Side-chain substitutions in a minibinder against a MerR family regulator

A phenylalanine on one helix of the target stands out in a site otherwise made largely of leucines, alanines and charged residues. The target is a MerR family DNA-binding transcriptional regulator from Pseudonocardiaceae, possibly a single domain of it, and the binder is an 80-residue minibinder. Nothing here is measured: the structures and all effects on binding are computed predictions.

Target sequence: MASGRPVTTGELTKELGLSVRTVQRYRREGWISPVLVAQGQHARWDIDQVKEQLRVMAEKFRDAAGREQAPRPVRRGR

Starting binder sequence: SAKKIEKLLEKLKKAKTLKEAKKIFNKIMKEAAKIGATREDAAALRYIYRQNPYDPVDAASGLLVYLKYEMKEKWEAASQ

A model of the two together, with the target as the first chain:
């Protein structure tokens, strides 16, 4: 059984090259999610899971760009 | 190179005016083309930039995510 090594938000931002603000926005908008929330409401993240979630987000933006003339706004990914 | 794009993204985060941000973004687009961005990639990068015209940190972050994950093979080749 292999599991990701859950990391703090600070470690995640360092690995991804994103700010804490960006990570929290993506979480709030439903693009990425922590694997657990430790005591004190400290989120823990699986780096590989987040990378896949970001890939899905980028794919959605590419799809949205192809539909730029469409009246609908960009939607959150799953 | 990927390092050049990363430096431009950091400069974009620090832009003080929309004109400055657009100049930096145009440079990012030129460098993305050099690493193999297609017409679809260019459209996506422009779309992402336009989502947050007054928030260059969010714009830069979205561009980086697209480059690293939707252009993954090209980005990794440019990172060597």
């Amino acid at each position: 059984m292999a599991s990701g090594r859950p990391v703090t938000t600070g470690e995640l931002t360092k690995e991804l090259g994103l700010s804490v603000r960006t990570v929290q926005r993506y979480r709030r908008e439903g693009w990425i999610s922590p694997v657990l929330v430790a005591q004190g409401q400290h989120a823990r993240w699986d780096i590989d899971q987040v990378k896949e979630q970001l890939r899905v987000m980028a794919e959605k933006f590419r799809d949205a760009a192809g539909r730029e003339q469409a009246p609908r706004p960009v939607r959150r990914g799953r | 190179s990927a390092k050049k794009i990363e430096k431009l993204l950091e400069k974009l985060k620090k832009a003080k005016t929309l004109k400055e941000a657009k100049k930096i973004f145009n440079k990012i687009m030129k460098e993305a083309a050099k690493i193999g961005a297609t017409r679809e990639d260019a459209a996506a990068l422009r779309y992402i930039y336009r989502q947050n015209p007054y928030d260059p940190v969010d714009a830069a972050s979205g561009l980086l995510v697209y480059l690293k994950y939707e252009m993954k093979e090209k980005w990794e080749a440019a990172s060597q």

On the binder's third helix, I48 meets the target's phenylalanine, F61. Binder A44 rests against target R62, binder Y47 lies across target A64, A65 and E68, and binder R50 forms a salt bridge with that glutamate. Binder D55, in a loop, and D58, on the fourth helix, pair with target R21 and R25, respectively. Farther along the fourth helix, V65, Y66 and Y69 cover a surface that includes target L18, L54 and A58. Each variant is made from the current lead and compared with it, beginning with the starting design.

Y47W, on the third helix, is predicted to bind worse. The tryptophan keeps the tyrosine's contacts with target A64, A65 and E68, extends to F61 and adds a hydrogen bond to E68. These added contacts do not explain the loss, and the starting design remains the current lead.

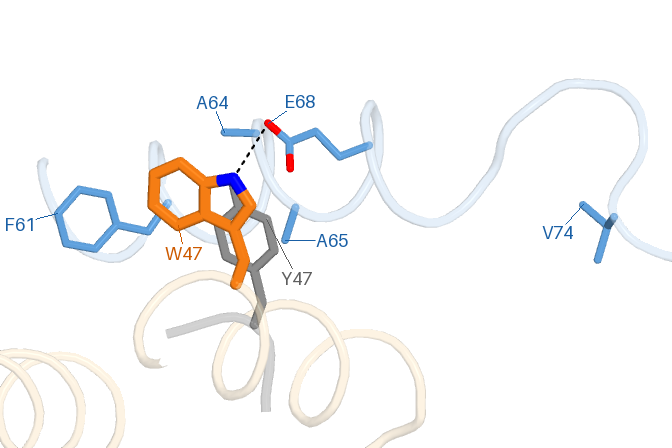
Y47W beside target F61, A64, A65 and E68, with the old side chain gray, the new one orange and target residues blue. These views use one predicted model apiece and draw its polar contacts as dashes; only those that persist from model to model count as bonds in the text.

Y47W, P53I and E70G together give a predicted gain, and all three are carried forward in the current lead. Binder W47 again reaches target F61, while loop position 53 has no stable target contact as either proline or isoleucine. On the fourth helix, E70 lay against target A58, E59 and R62 and hydrogen-bonded to the E59 backbone; the glycine instead bonds to R62 through its own backbone. Binder V65 loses contact with target M57. Removing a carboxylate near target E59 may help, but neither E70G nor P53I is tested alone.

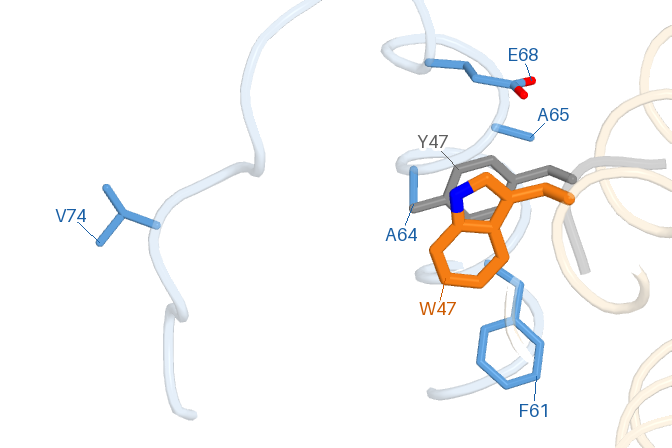
The Y47W substitution of the combined variant, with target F61, A64, A65 and E68.

R50K, on the third helix, leaves predicted affinity about the same and is not adopted. In the current lead the arginine only grazes target E68, and the lysine finds no consistent partner. Exchanging one positive residue for another probably matters little at so marginal a contact.

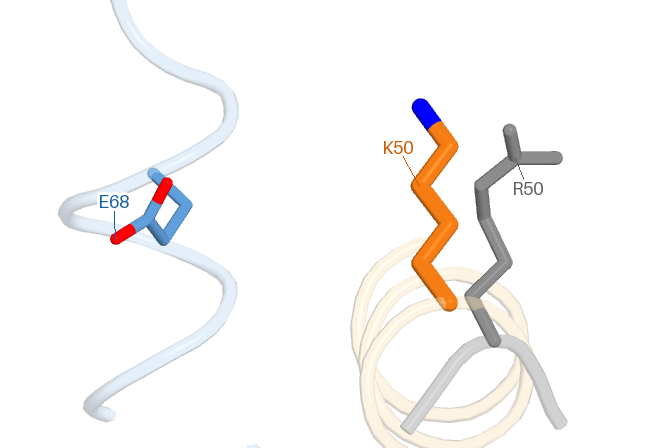
R50K shown with target E68.

With V65L, on the fourth helix, predicted affinity is much lower. The valine sits among target L18, Y26 and L54; leucine keeps Y26 and L54 but trades L18 for F61. Both side chains are hydrophobic, which suggests that the short, branched shape of valine matters here.

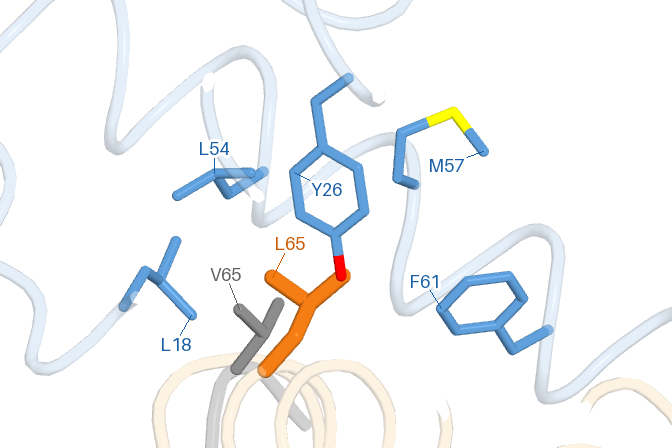
V65L among target L18, Y26, L54, M57 and F61.

V65W is predicted to bind far worse. The binder can no longer be placed reliably on the target, so no new contacts can be described. An indole ring is probably too large for the space that valine fills between target L18, Y26 and L54.

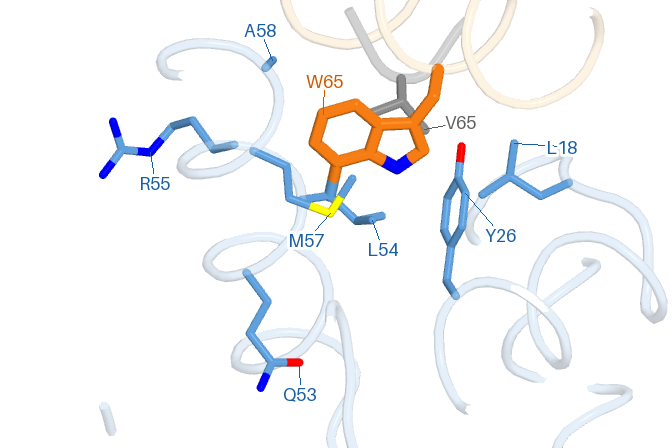
V65W with target L18, Y26, L54, M57 and A58.

G70D brings a large predicted loss. The glycine's backbone hydrogen-bonds to target R62, whereas with aspartate the arrangement of the complex is uncertain. A short acidic side chain might crowd this close approach or be repelled by target E59, a reading consistent with the earlier predicted gain in the variant that removed binder E70.

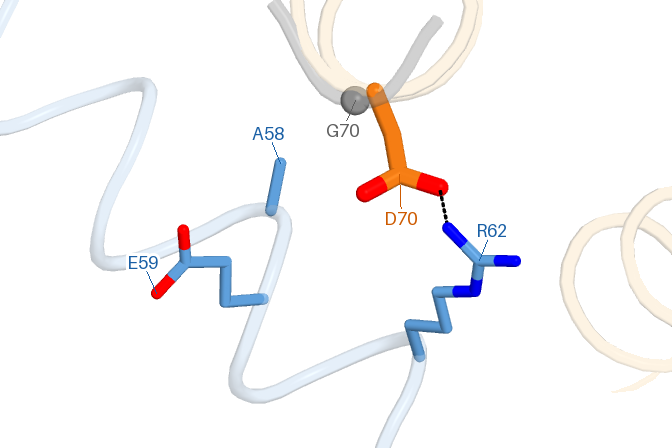
G70D next to target A58, E59 and R62.

Combining W47F, Y66I and K68Y lowers predicted affinity sharply. Binder F47 keeps target A64, A65 and E68 but falls short of F61. Binder I66 touches target F61, giving up the tyrosine's contacts with A58 and R62, including the hydrogen bond to R62. Binder Y68 has nothing to replace the lysine's bond to the target L16 backbone. Binder V65 also loses target L18, and binder G70 its bond to target R62. The damage is widespread and cannot be assigned to one substitution.

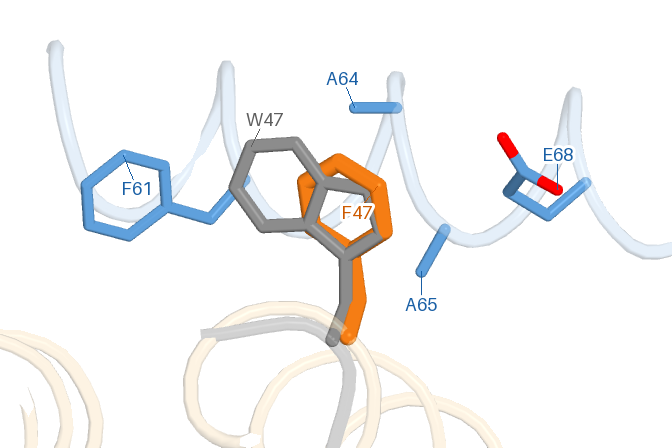
W47F with target F61, A64, A65 and E68.

A44I, on the third helix, is predicted to bind worse. The alanine only brushes target F61, R62 and A65, and isoleucine presses against all of them. Fuller contact does not help here, perhaps because a small residue lets the two helices lie closer together.

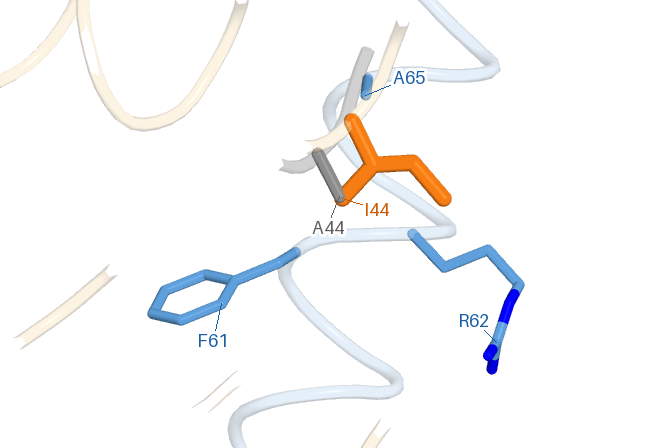
A44I facing target F61, R62 and A65.

Predicted affinity is lower with I48L. Either isomer contacts target F61, so the contacts alone do not account for the result. The branching of isoleucine may simply fit the aromatic ring better.

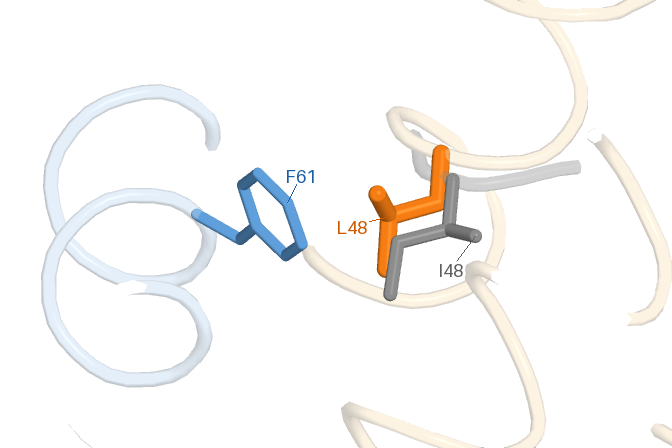
I48L beside target F61.

The variant carrying W47F, S61T and Y69M shows a large predicted loss. Binder F47 holds on to target F61, A64 and A65 but loses E68. On the fourth helix, T61 still touches target T22 without the serine's hydrogen bond, and binder M69 keeps target L54 and R55 but not K51. Each position gives something up, and their separate shares are unknown.

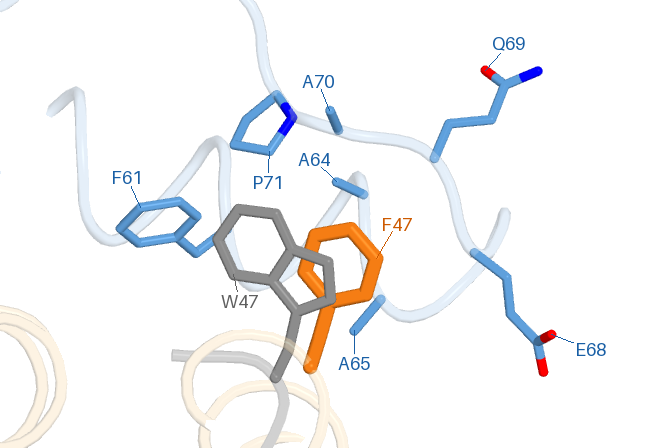
W47F with target F61, A64, A65, E68 and Q69.

W47E, S61Y and Y66G together are predicted to bind much worse. Binder E47 retains target F61 and A64, loses A65 and E68, and brings a negative charge near that glutamate. Binder Y61 spreads over target L18, S19 and T22 but lacks the serine's hydrogen bond. Binder G66 leaves only a faint contact with target A58 and none with R62. A new contact between binder Q51 and target F61 evidently does not compensate for the combined changes.

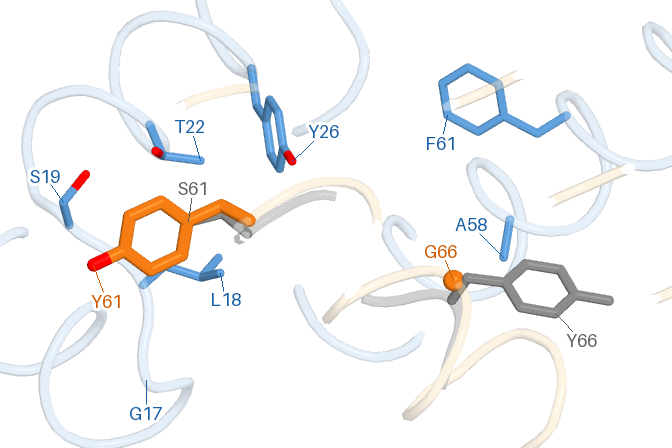
S61Y and Y66G with target L18, S19, T22, A58 and F61.

L64R, on the fourth helix, makes no appreciable difference to predicted binding, and the current lead keeps its leucine. That leucine skims target L16 and G17, while arginine lies against G17 and hydrogen-bonds to its backbone. The new bond may be offset by the cost of ordering a long, well-hydrated side chain.

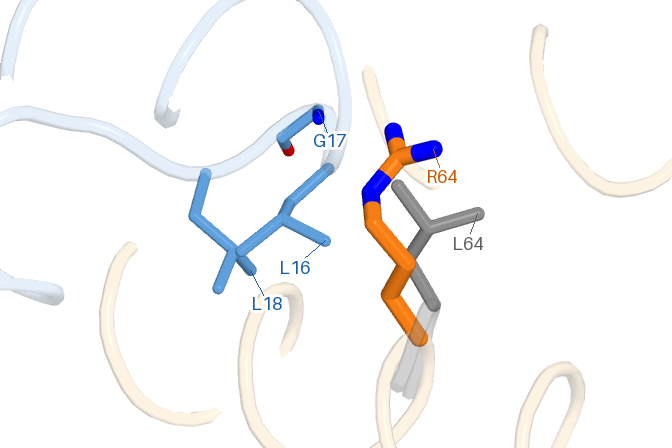
L64R near target L16, G17 and L18.

With D41Q, D55W and K68I, predicted affinity falls steeply. In the current lead, binder D41 (third helix) and D55 form salt bridges with target R62 and R21, respectively, and binder K68 bonds to the target L16 backbone. The variant removes all three charges and yields no dependable model of the complex. These polar links may help to orient the binder, although none is tested separately.

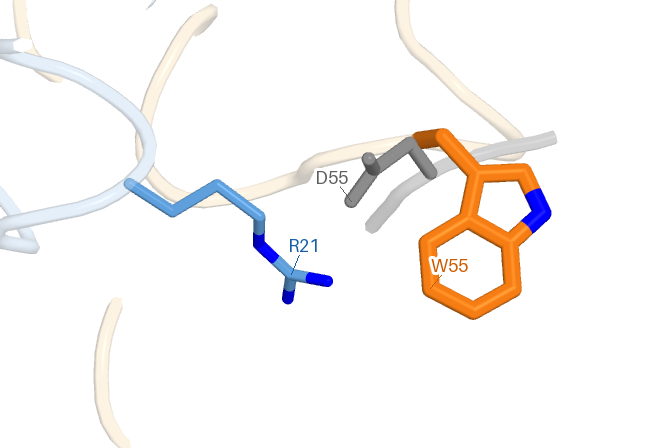
D55W beside target R21.

Y66W, on the fourth helix, produces a large predicted loss. The tyrosine rests on target A58 and R62 and hydrogen-bonds to the arginine; with tryptophan, the binder's placement is unresolved. Aromatic character alone appears insufficient, possibly because the indole is wider and lacks the hydroxyl.

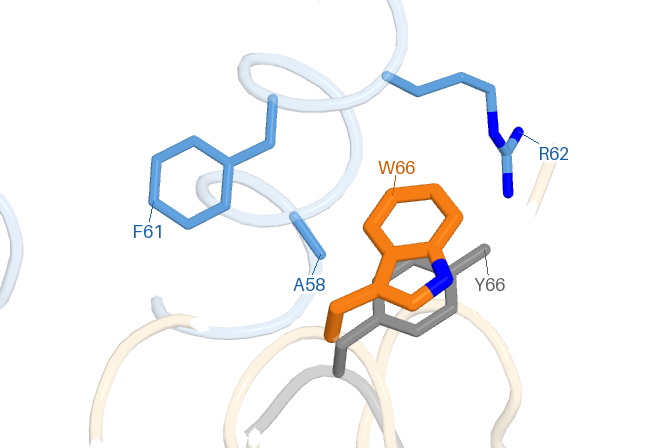
Y66W with target A58, F61 and R62.

The combination of A44L, D55P and K68R is predicted to bind far worse. Binder L44 makes fuller contact than alanine with target F61, R62 and A65, and binder R68 preserves the bond to the target L16 backbone. Binder P55 touches target R21 but cannot form the aspartate's salt bridge. Elsewhere, binder K13 gains a bond to the target G17 backbone, and binder Y66 loses target A58. The missing charge pair and the bulk at position 44 are both plausible causes.

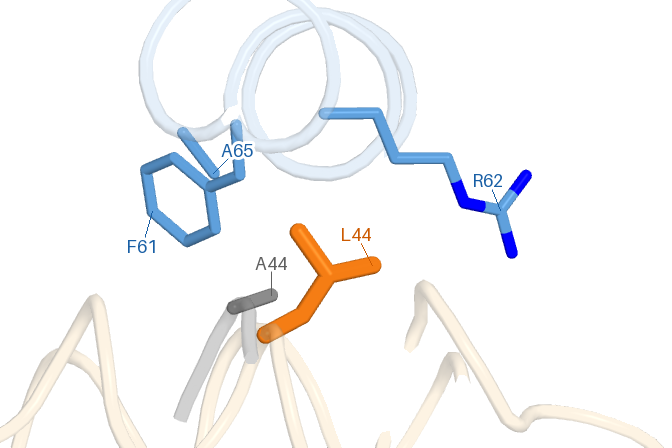
A44L facing target F61, R62 and A65.

A43I, A44V and K68F jointly lower predicted affinity. Position 43, on the third helix, stays at the fringe of target A65, while binder V44 settles more firmly than alanine against target F61, R62 and A65. Binder F68 cannot donate the lysine's hydrogen bond and scarcely reaches target L16, and binder V65 shifts from target L18 to F61. The result agrees with that of A44I, though the lost bond could also contribute.

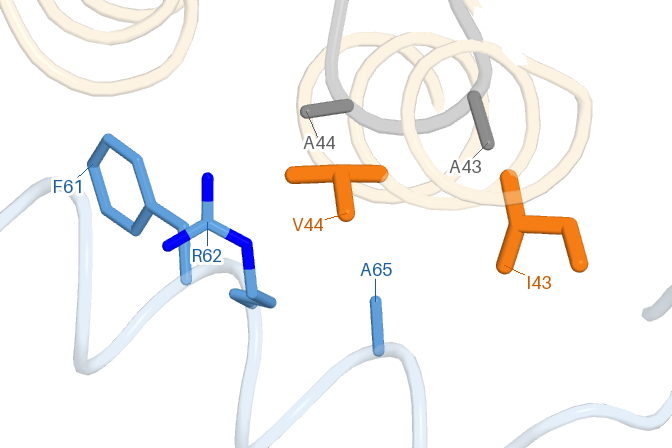
A44V and A43I with target F61, R62 and A65.

For V65Y, the predicted loss is large. No trustworthy binding geometry emerges to compare with the valine's contacts at target L18, Y26 and L54. As with tryptophan, the likely difficulty is an aromatic ring in a space suited to a smaller group.

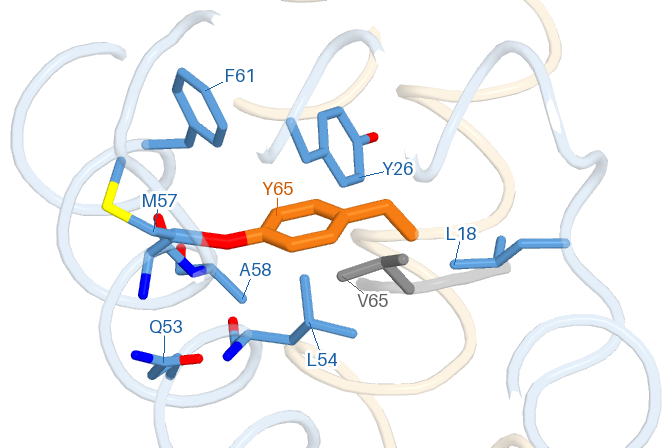
V65Y among target L18, Y26, L54, M57 and F61.

V65A is predicted to bind much worse. Alanine keeps target L18 but no longer reaches Y26 or L54, and nearby binder Y69 exchanges target R55 for L16. Together with the leucine and aromatic variants, this suggests a pocket that tolerates neither underfilling nor overfilling.

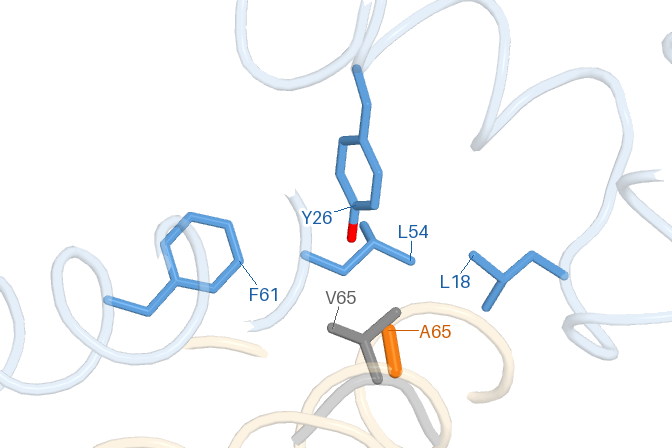
V65A with target L18, Y26, L54 and F61.

S61G raises predicted affinity, and this variant becomes the current lead. The serine touched and hydrogen-bonded to target T22, whereas glycine makes only glancing contact with target L18, T22 and Y26. Binder A43 also gains a contact with target Q69. The local contacts do not readily explain the gain; removing the side chain may let the fourth helix seat more closely, outweighing the lost bond.

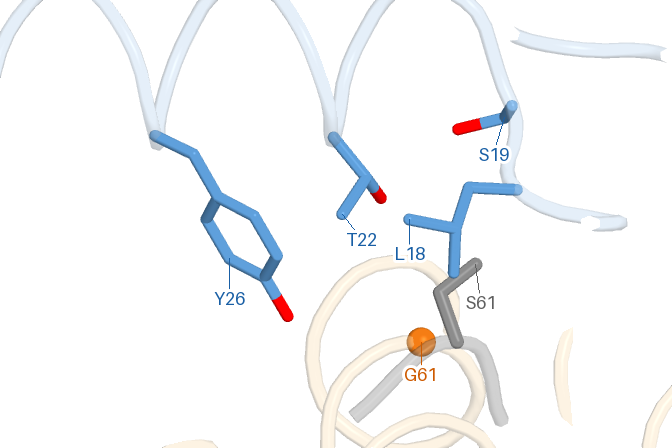
S61G beside target L18, S19, T22 and Y26.

The best design overall carries Y47W, P53I, S61G and E70G. It is predicted to bind far better than the starting design, and its interface is modelled with confidence.

Final binder sequence: SAKKIEKLLEKLKKAKTLKEAKKIFNKIMKEAAKIGATREDAAALRWIYRQNIYDPVDAAGGLLVYLKYGMKEKWEAASQ

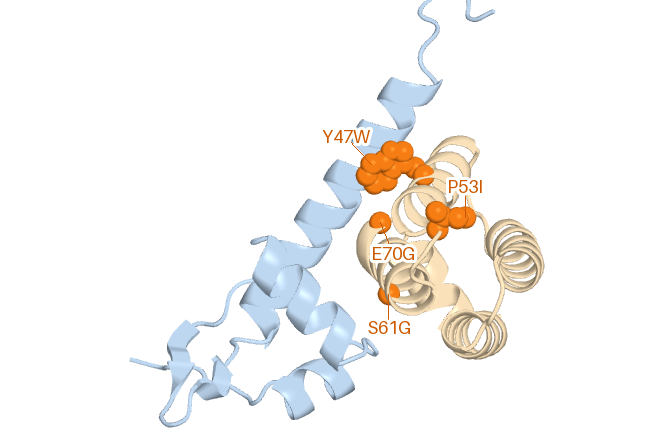
The whole final complex, with the target pale blue, the binder pale orange and the side chains that differ from the start as orange spheres.

The predictions favor a binder with a closely fitted hydrophobic center. On the fourth helix, this means valine at 65 against target L18 and L54, tyrosine at 66 against target A58 and R62, and tyrosine at 69 along target K51, L54 and R55. On the third helix, isoleucine at 48 meets target F61, and a large aromatic residue at 47 covers target F61, A64, A65 and E68. Tryptophan there is part of a predicted gain only in company with P53I and E70G.

Around this center, the favored design meets the target's arginines with acids: binder D41, D55 and D58 pair with target R62, R21 and R25, respectively. Binder K68 donates a hydrogen bond to the target L16 backbone. Support for these polar positions, as for binder Y69, comes from modelled contacts and combined variants rather than single substitutions. R50K and L64R are tolerated without predicted benefit.

The predictions also favor small residues at several binder positions: alanine at 44, glycine at 61 and, less certainly, glycine at 70. They argue against added bulk at 44, leucine at 48, tryptophan at 66, aspartate at 70, stripping away several charged contacts at once, and side chains either larger or smaller than valine at 65.